Mutating a minibinder against a NifU N-terminal domain protein

The target was the NIF system FeS cluster assembly NifU N-terminal domain-containing protein from Alphaproteobacteria.

Target sequence: MLDDIYNRRILELAADIPRLGRLEGPDASATAHSRLCGSTVTVDLALGPDDTVTDFAHEVRACALGQASSSLMARHVVGTSAEDLRRLREAVRSMLKEGAAAPDGRWADFAVLEPVRDFRARHASTLLTFDAVVDALDQIAAKRQAA

Starting minibinder sequence: MLAKELLEELLKIKSLNKNEFRKAFFKILAKNLDKYIELGYDDKEFEKILMKFADMNFDSKKTRKAIEKAYKIVNQ

The two are predicted to dock like this:
């Protein structure tokens, strides 16, 4: 039971979350919130002209799974294109909700989240960081379209 | 008692600042879970307490209070 969803790696990721805080003058900020458990993730993004993330900060109020997800995001987001982040979010969402294969290759670290697939009540908390990042990317895209 | 030992370890870090408390809190949970699995323990009280702390939304103030409450209950 206990080791079905939590393991040493999940808890260590939750312990050591990079980039906690806020950015000065981000290109966009977004907050994702779960009504089910009350978790929130707020993300600040800076995006270069080539649509690659140049800086990232976040604030996380979540269970160990939400903390671990945010930790994974923070370790990979800088240097990643907006397109790849959108694909990553969809890969994780489909892994959890539709039983799709876990991410691989450069995204192999995110496979640690696969056991959450069987715990539907924790899907929302686990996905918050991905939702917030895509929201921030959508905001930036909209601003660039209007300019 | 595994639960009591976990809680005693958690009480030792209560005075840390917010960022160091988060790090220490989850490291203590990780270490104790790893040891529990490695040594083949089967202790429902420990499992319940560890699961409770992993499942709660981490908040420095609320989490410190939850540790104190759990310790008081176990120690009575």
């Amino acid at each position: 039971m206990l080791d079905d969803i939590y393991n040493r790696r999940i808890l260590e990721l939750a312990a050591d979350i990079p980039r906690l805080g806020r950015l000065e003058g981000p290109d966009a900020s977004a907050t994702a919130h779960s009504r089910l458990c009350g978790s929130t993730v707020t993300v600040d993004l800076a995006l270069g002209p080539d649509d690659t993330v140049t800086d990232f900060a976040h604030e996380v109020r979540a269970c160990a799974l939400g903390q671990a997800s945010s930790s994974l995001m923070a370790r990979h987001v800088v240097g990643t294109s907006a397109e790849d982040l959108r694909r990553l979010r969809e890969a994780v969402r489909s892994m959890l909700k539709e039983g799709a294969a876990a991410p691989d290759g450069r995204w192999a670290d995110f496979a640690v989240l696969e056991p959450v697939r069987d715990f539907r009540a924790r899907h929302a908390s686990t996905l918050l960081t991905f939702d917030a990042v895509v929201d921030a990317l959508d905001q930036i895209a909209a601003k660039r379209q209007a300019a | 008692m595994l639960a009591k030992e976990l809680l005693e370890e958690l009480l030792k870090i209560k005075s840390l600042n917010k960022n160091e408390f988060r790090k220490a809190f989850f490291k203590i949970l990780a270490k104790n879970l790893d040891k529990y699995i490695e040594l083949g323990y089967d202790d429902k009280e420990f499992e319940k307490i560890l699961m409770k702390f992993a499942d709660m939304n981490f908040d420095s103030k609320k989490t410190r209070k939850a540790i104190e409450k759990a310790y008081k209950i176990v120690n009575q």

All structures were computed models, and all binding outcomes were predictions drawn from them rather than measurements.

With R22->T made in binder helix 2, recognition of the target was predicted to deteriorate sharply. The arginine had hydrogen-bonded to target Q67, whereas the short threonine found no lasting partner. Contacts also shifted around the target's N-terminus, so that bond may not have been the whole explanation. The starting design remained the current lead.

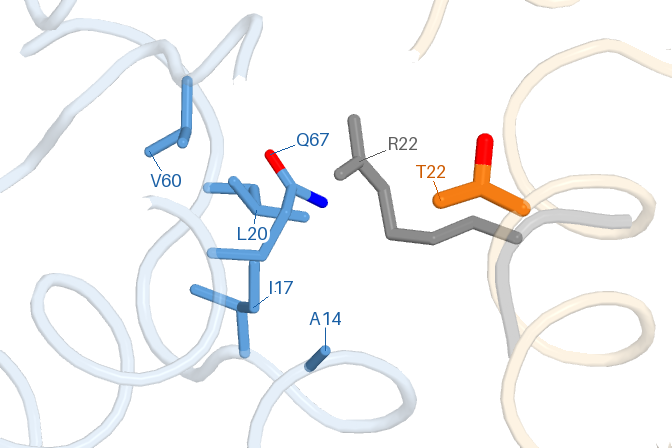
Binder R22->T near target A14, I17, L20, V60 and Q67, with the old side chain gray, the new one orange and target residues blue. Throughout, dashed lines are the polar contacts of just the one model drawn; the description keeps to bonds found in a majority of the models.

What R22->P, L33->E, M51->A and F58->L together did to modeled binding was weaken it greatly. Binder L33 had rested against target L2, Y6, N7 and L11, and binder M51 against L2 and Y6. The variant could not be placed reliably. Bringing a charge to this largely nonpolar patch was one plausible cause, and putting proline in a helix another.

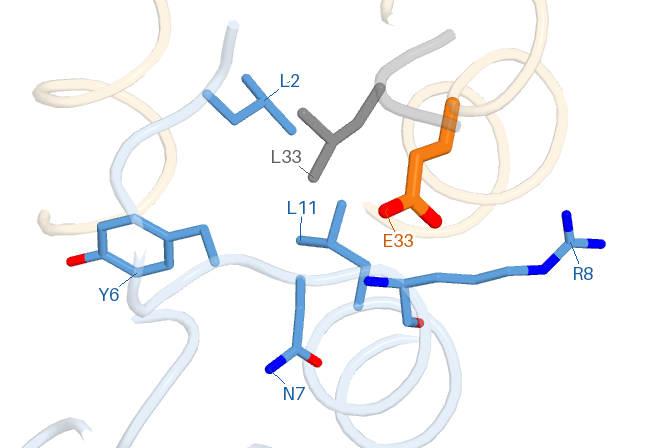
Binder L33->E with target L2, Y6, N7, R8 and L11.

The combination of A30->R, N57->D, F58->L and D59->S was a large predicted loss for binding, and gave no dependable pose. Binder N57 had hydrogen-bonded to target S39 and the backbone of C37 and C63, while binder A30 had touched target L11. Charges at these sites may have been unwelcome, though no mutation was tested separately.

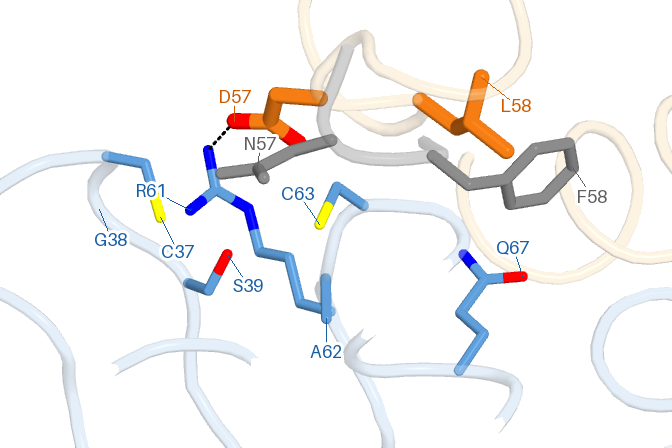
Binder N57->D and F58->L beside target C37 to S39 and R61 to C63.

When A30->S was made alone, recognition was expected to deteriorate. Both side chains lay against target L11 from binder helix 2, so the contacts did not explain the drop. Possibly the serine hydroxyl gave up water without finding a partner on the leucine.

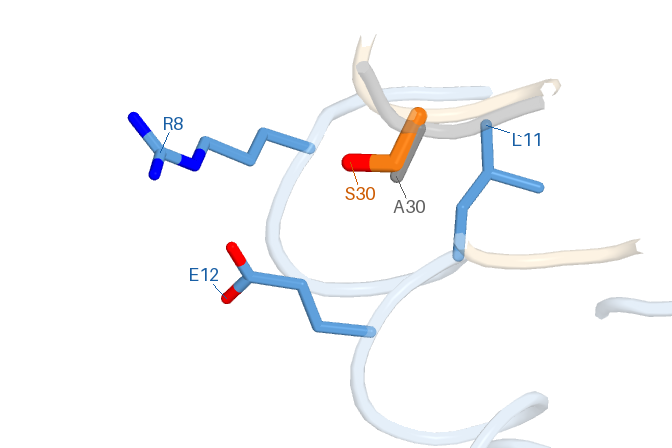
Binder A30->S with target R8, L11 and E12.

The joint effect of F26->P, A30->T, D34->A and A54->Y was to weaken computed binding severely. Binder F26 had nestled among target L11, A14, A15, A64 and Q67, but proline only grazed Q67. The salt bridge from binder D34 to target R8 vanished, as did the backbone hydrogen bond from binder A54 to target A64. The binder shifted, its new threonine and tyrosine both meeting target Q67. Removing one ring and adding another elsewhere probably spoiled the fit.

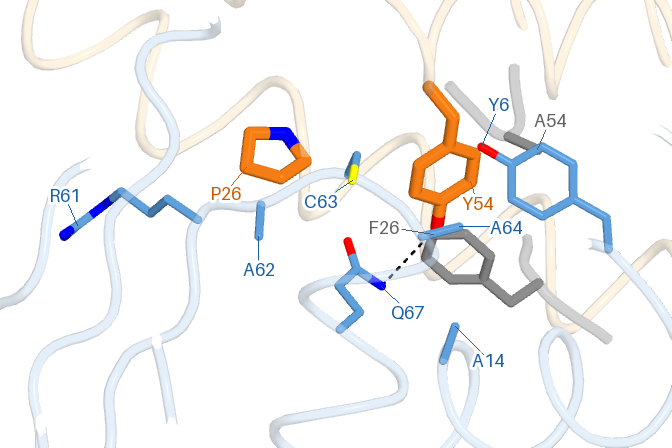
Binder A54->Y and F26->P with target Y6, A14, C63, A64 and Q67.

N57->P, in the binder loop after helix 3, was a predicted gain for binding. Proline gave up the asparagine's hydrogen bonds and settled against target G38, S39 and A62. Its ring restricts the backbone, so it may have steadied the loop while fitting closely against these small residues. This design became the current lead.

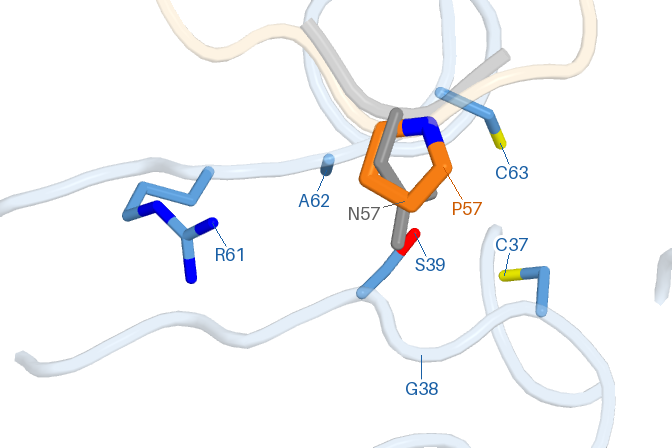
Binder N57->P with target C37, G38, S39, A62 and C63.

Once D55->Y was added to that lead, predicted recognition deteriorated. From binder helix 3, the aspartate had formed a hydrogen bond with target Y6 and a salt bridge with R122. Tyrosine touched both and hydrogen-bonded to target D3, but this apparently could not replace the charge pair. The aspartate stayed.

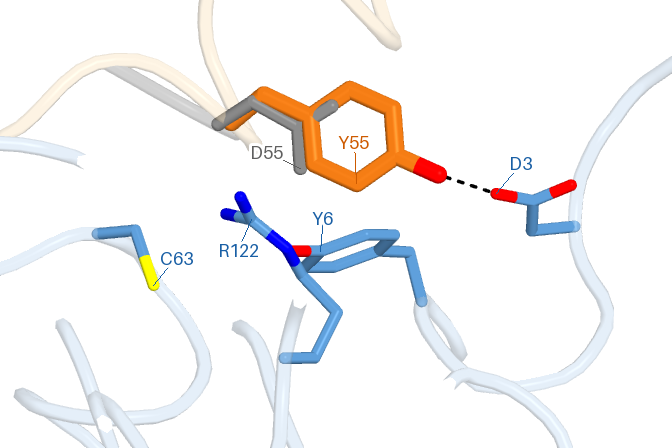
Binder D55->Y with target D3, Y6, C63 and R122.

What K23->E, L29->S, D34->S and I37->V did to predicted binding was weaken it drastically, leaving no trustworthy pose. All lay in binder helix 2, where D34 had paired with target R8 and I37 had leaned on target D3, while the other two had only brushed the surface. Losing a charge partner and shortening nonpolar side chains may have loosened the helix's hold.

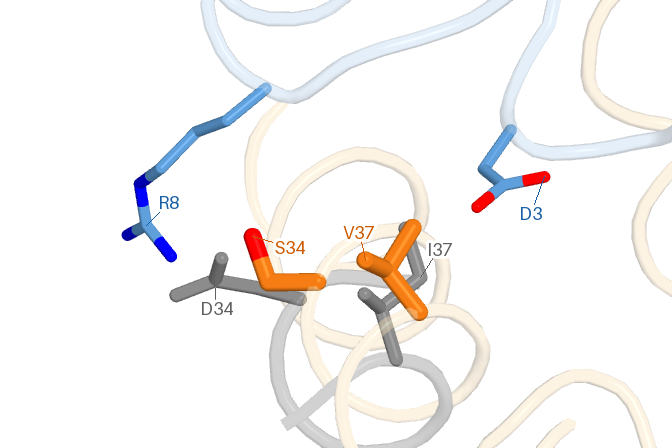
Binder I37->V and D34->S, laid onto the earlier design's pose, near target D3 and R8.

D34->E was essentially binding-neutral in the model. Glutamate preserved the salt bridge with target R8, suggesting that charge mattered more than length here. Binder R22 lost its contact with target L20 and its hydrogen bond to Q67 at no evident cost, which argued against that bond alone explaining the first step. The current lead kept D34.

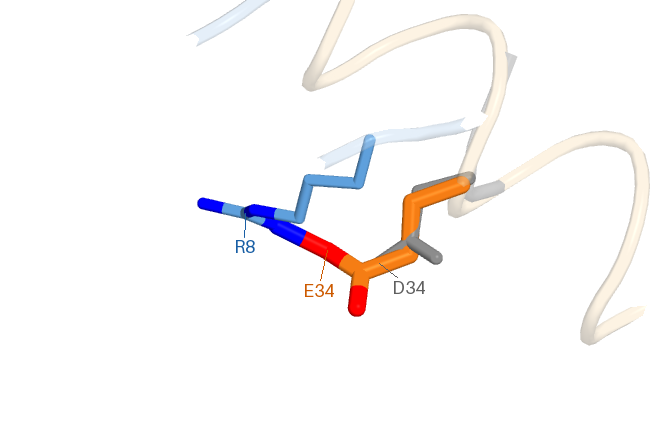
Binder D34->E with target R8.

With A30->K, P57->A, D59->E and K62->R made together, recognition was predicted to deteriorate steeply, and the binder's placement became uncertain. In the current lead, D59 had formed a salt bridge with target R61, and K62 had no stable partner. Both mutations there conserved charge, so the likelier suspects were a long lysine beside target L11 and the loss of the loop proline.

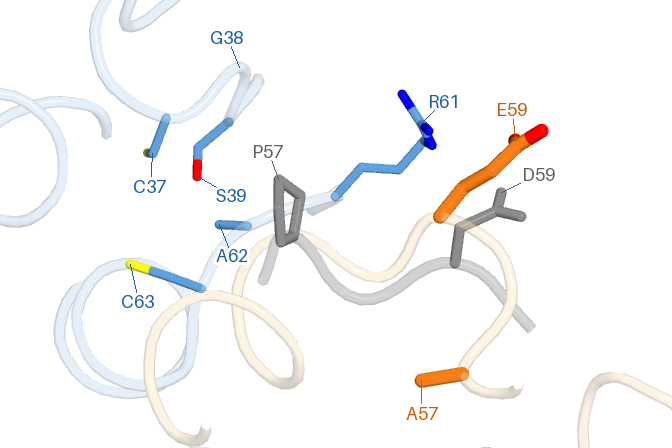
Binder P57->A and D59->E, laid onto the earlier design's pose, near target G38, S39, R61 and A62.

What F26->Y did to computed binding was leave it about as it was. The ring still lay against target A14, A15, A64 and Q67, and now also reached L11 and hydrogen-bonded to Q67. A new hydrogen bond often merely replaces one to water, which might explain the lack of benefit. The binder retained F26.

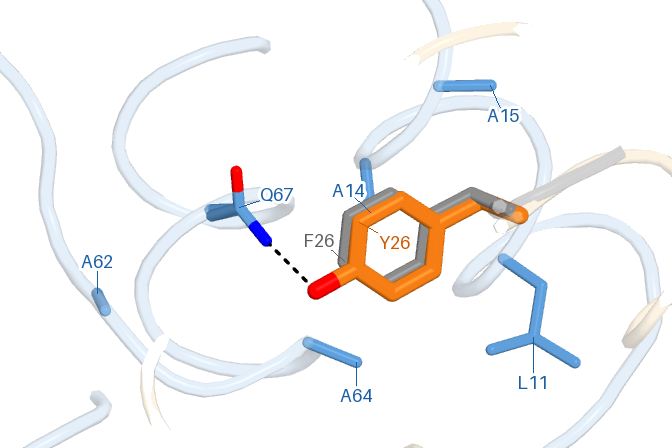
Binder F26->Y with target L11, A14, A15, A64 and Q67.

The set R22->P, M56->F, P57->Q and D59->W was a heavy loss for predicted binding, with no credible pose. Binder R22 had engaged target L20, V60 and Q67, binder P57 had fitted against target G38, S39 and A62, and binder D59 had paired with target R61. Replacing them all while crowding the loop with aromatic rings left the cause unresolved.

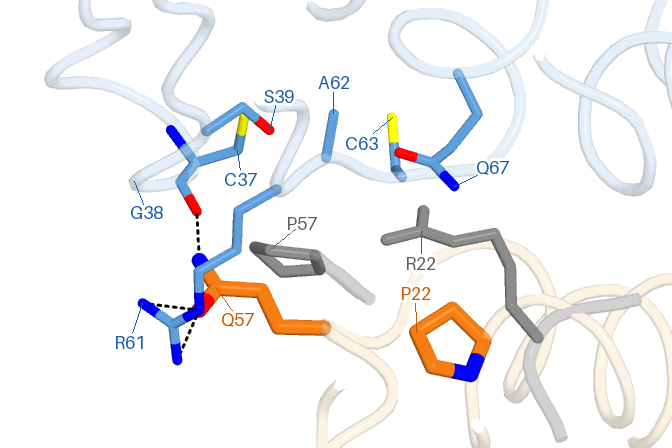
Binder P57->Q and R22->P with target G38, S39, A62 and Q67.

When K18->E, K27->L, L50->F and M56->Q were introduced, recognition was predicted to improve. In binder helix 3, L50 had reached only target L2, whereas phenylalanine spanned L2, Y6 and L11. In helix 2, K27 had skimmed target A15, whereas leucine rested on E12 and A15. Binder position 18 still had no lasting contact, and position 56 stayed marginal. Elsewhere, binder Y36 gained target L2 and binder Y41 gained target M1 and D3, while some contacts lapsed, including the bond from binder R22 to target Q67. Fuller nonpolar packing was a reasonable explanation, though no single mutation could be credited. All four joined P57 in the current lead.

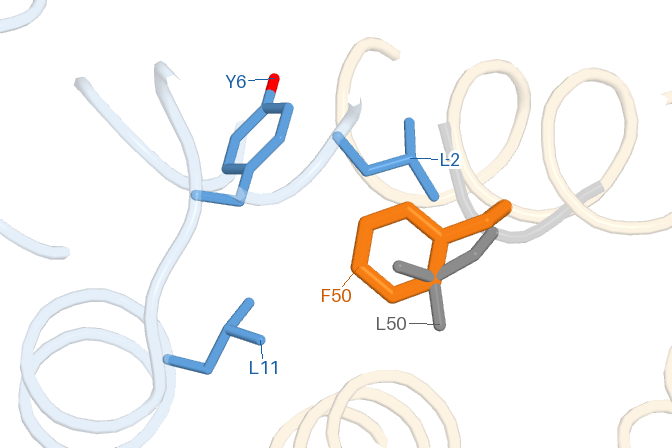
Binder L50->F with target L2, Y6 and L11.

The effect of R22->I, F26->W, E47->L and P57->H on expected binding was to weaken it greatly, and no reliable complex emerged. Binder F26 had occupied the site around target A14 and A64, and binder P57 had lain along target C37 to S39, so larger rings may have overfilled both places. Replacing binder E47, beside target L2, or the lightly engaged R22 could also have contributed.

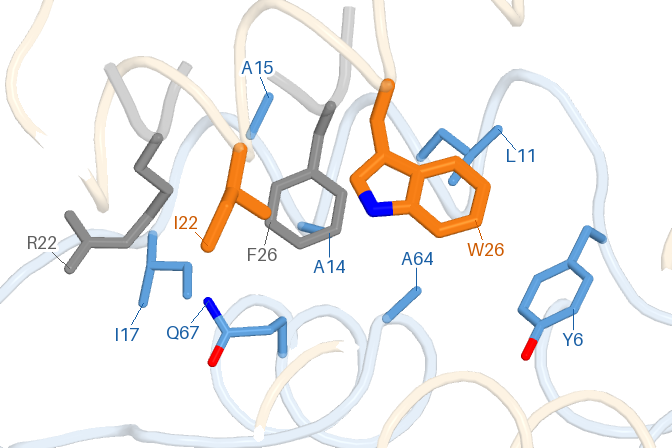
Binder F26->W and R22->I, laid onto the earlier design's pose, near target L11, A14, A15, I17, A64 and Q67.

L27->R was predicted to be roughly neutral for binding. The binder traded leucine's packing against target E12 and A15 for a salt bridge with E12. This spot seemed to accept either chemistry, and the current lead kept leucine.

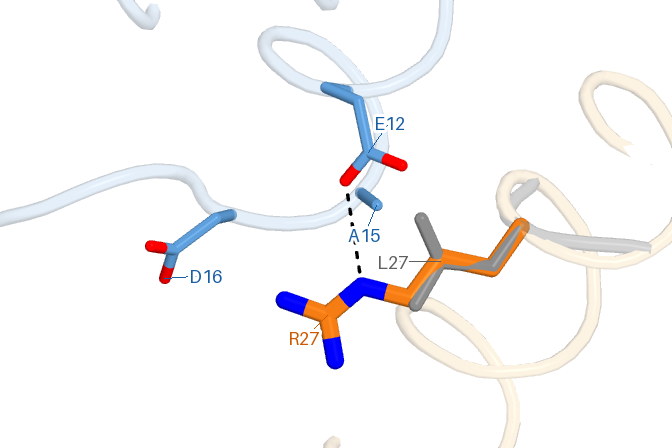
Binder L27->R with target E12, A15 and D16.

With F26->M, D34->T, Y36->M and Y41->V in place, modeled recognition deteriorated. Binder M26 kept target A14, A15 and A64 but missed L11 and Q67. Binder T34 could not form the salt bridge with target R8, and binder V41 let go of target M1 and D3. Binder M36 still touched target L2, and binder R22 gained hydrogen bonds to the backbone of target A14 and A15, apparently too little compensation. These mutations were not kept.

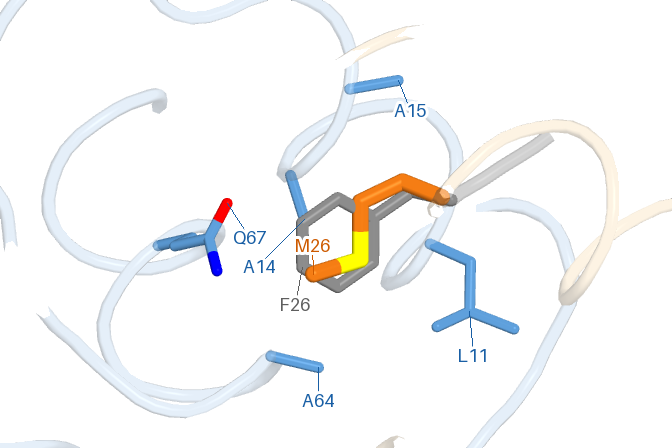
Binder F26->M with target L11, A14, A15, A64 and Q67.

The best design overall carried K18->E, K27->L, L50->F, M56->Q and N57->P. It had a confidently modeled interface and was predicted to bind far better than the start.

Final sequence: MLAKELLEELLKIKSLNENEFRKAFFLILAKNLDKYIELGYDDKEFEKIFMKFADQPFDSKKTRKAIEKAYKIVNQ

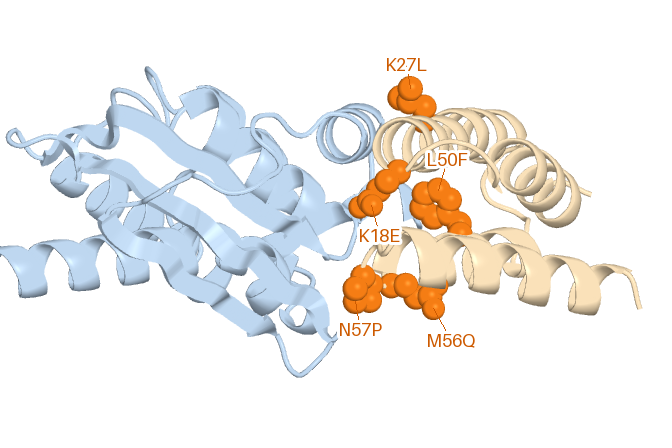
The whole final complex, with the target pale blue, the binder pale orange and side chains that differ from the start as orange spheres.

The predictions favored broad nonpolar coverage of target L2, Y6 and L11, supplied by binder A30, L33, Y36, F50 and M51, with binder Y41 reaching target M1 and D3. They favored phenylalanine or tyrosine at binder position 26, against target A14, A15 and A64, and proline at binder position 57, flanked by backbone hydrogen bonds from binder A54 and F58 to target A64 and A62. Acidic binder residues at 34, 55 and 59 matched target R8, R122 and R61, respectively, although only at 55 was removal of the charge tested alone. Binder position 34 accepted either acid, and 27 accepted leucine or arginine.

The predictions disfavored threonine in place of binder R22, serine at 30 and tyrosine at 55. Less certainly, because the mutations came in groups, they argued against prolines in helix 2, charges facing the nonpolar patch, and bulky replacements for binder A54 or P57.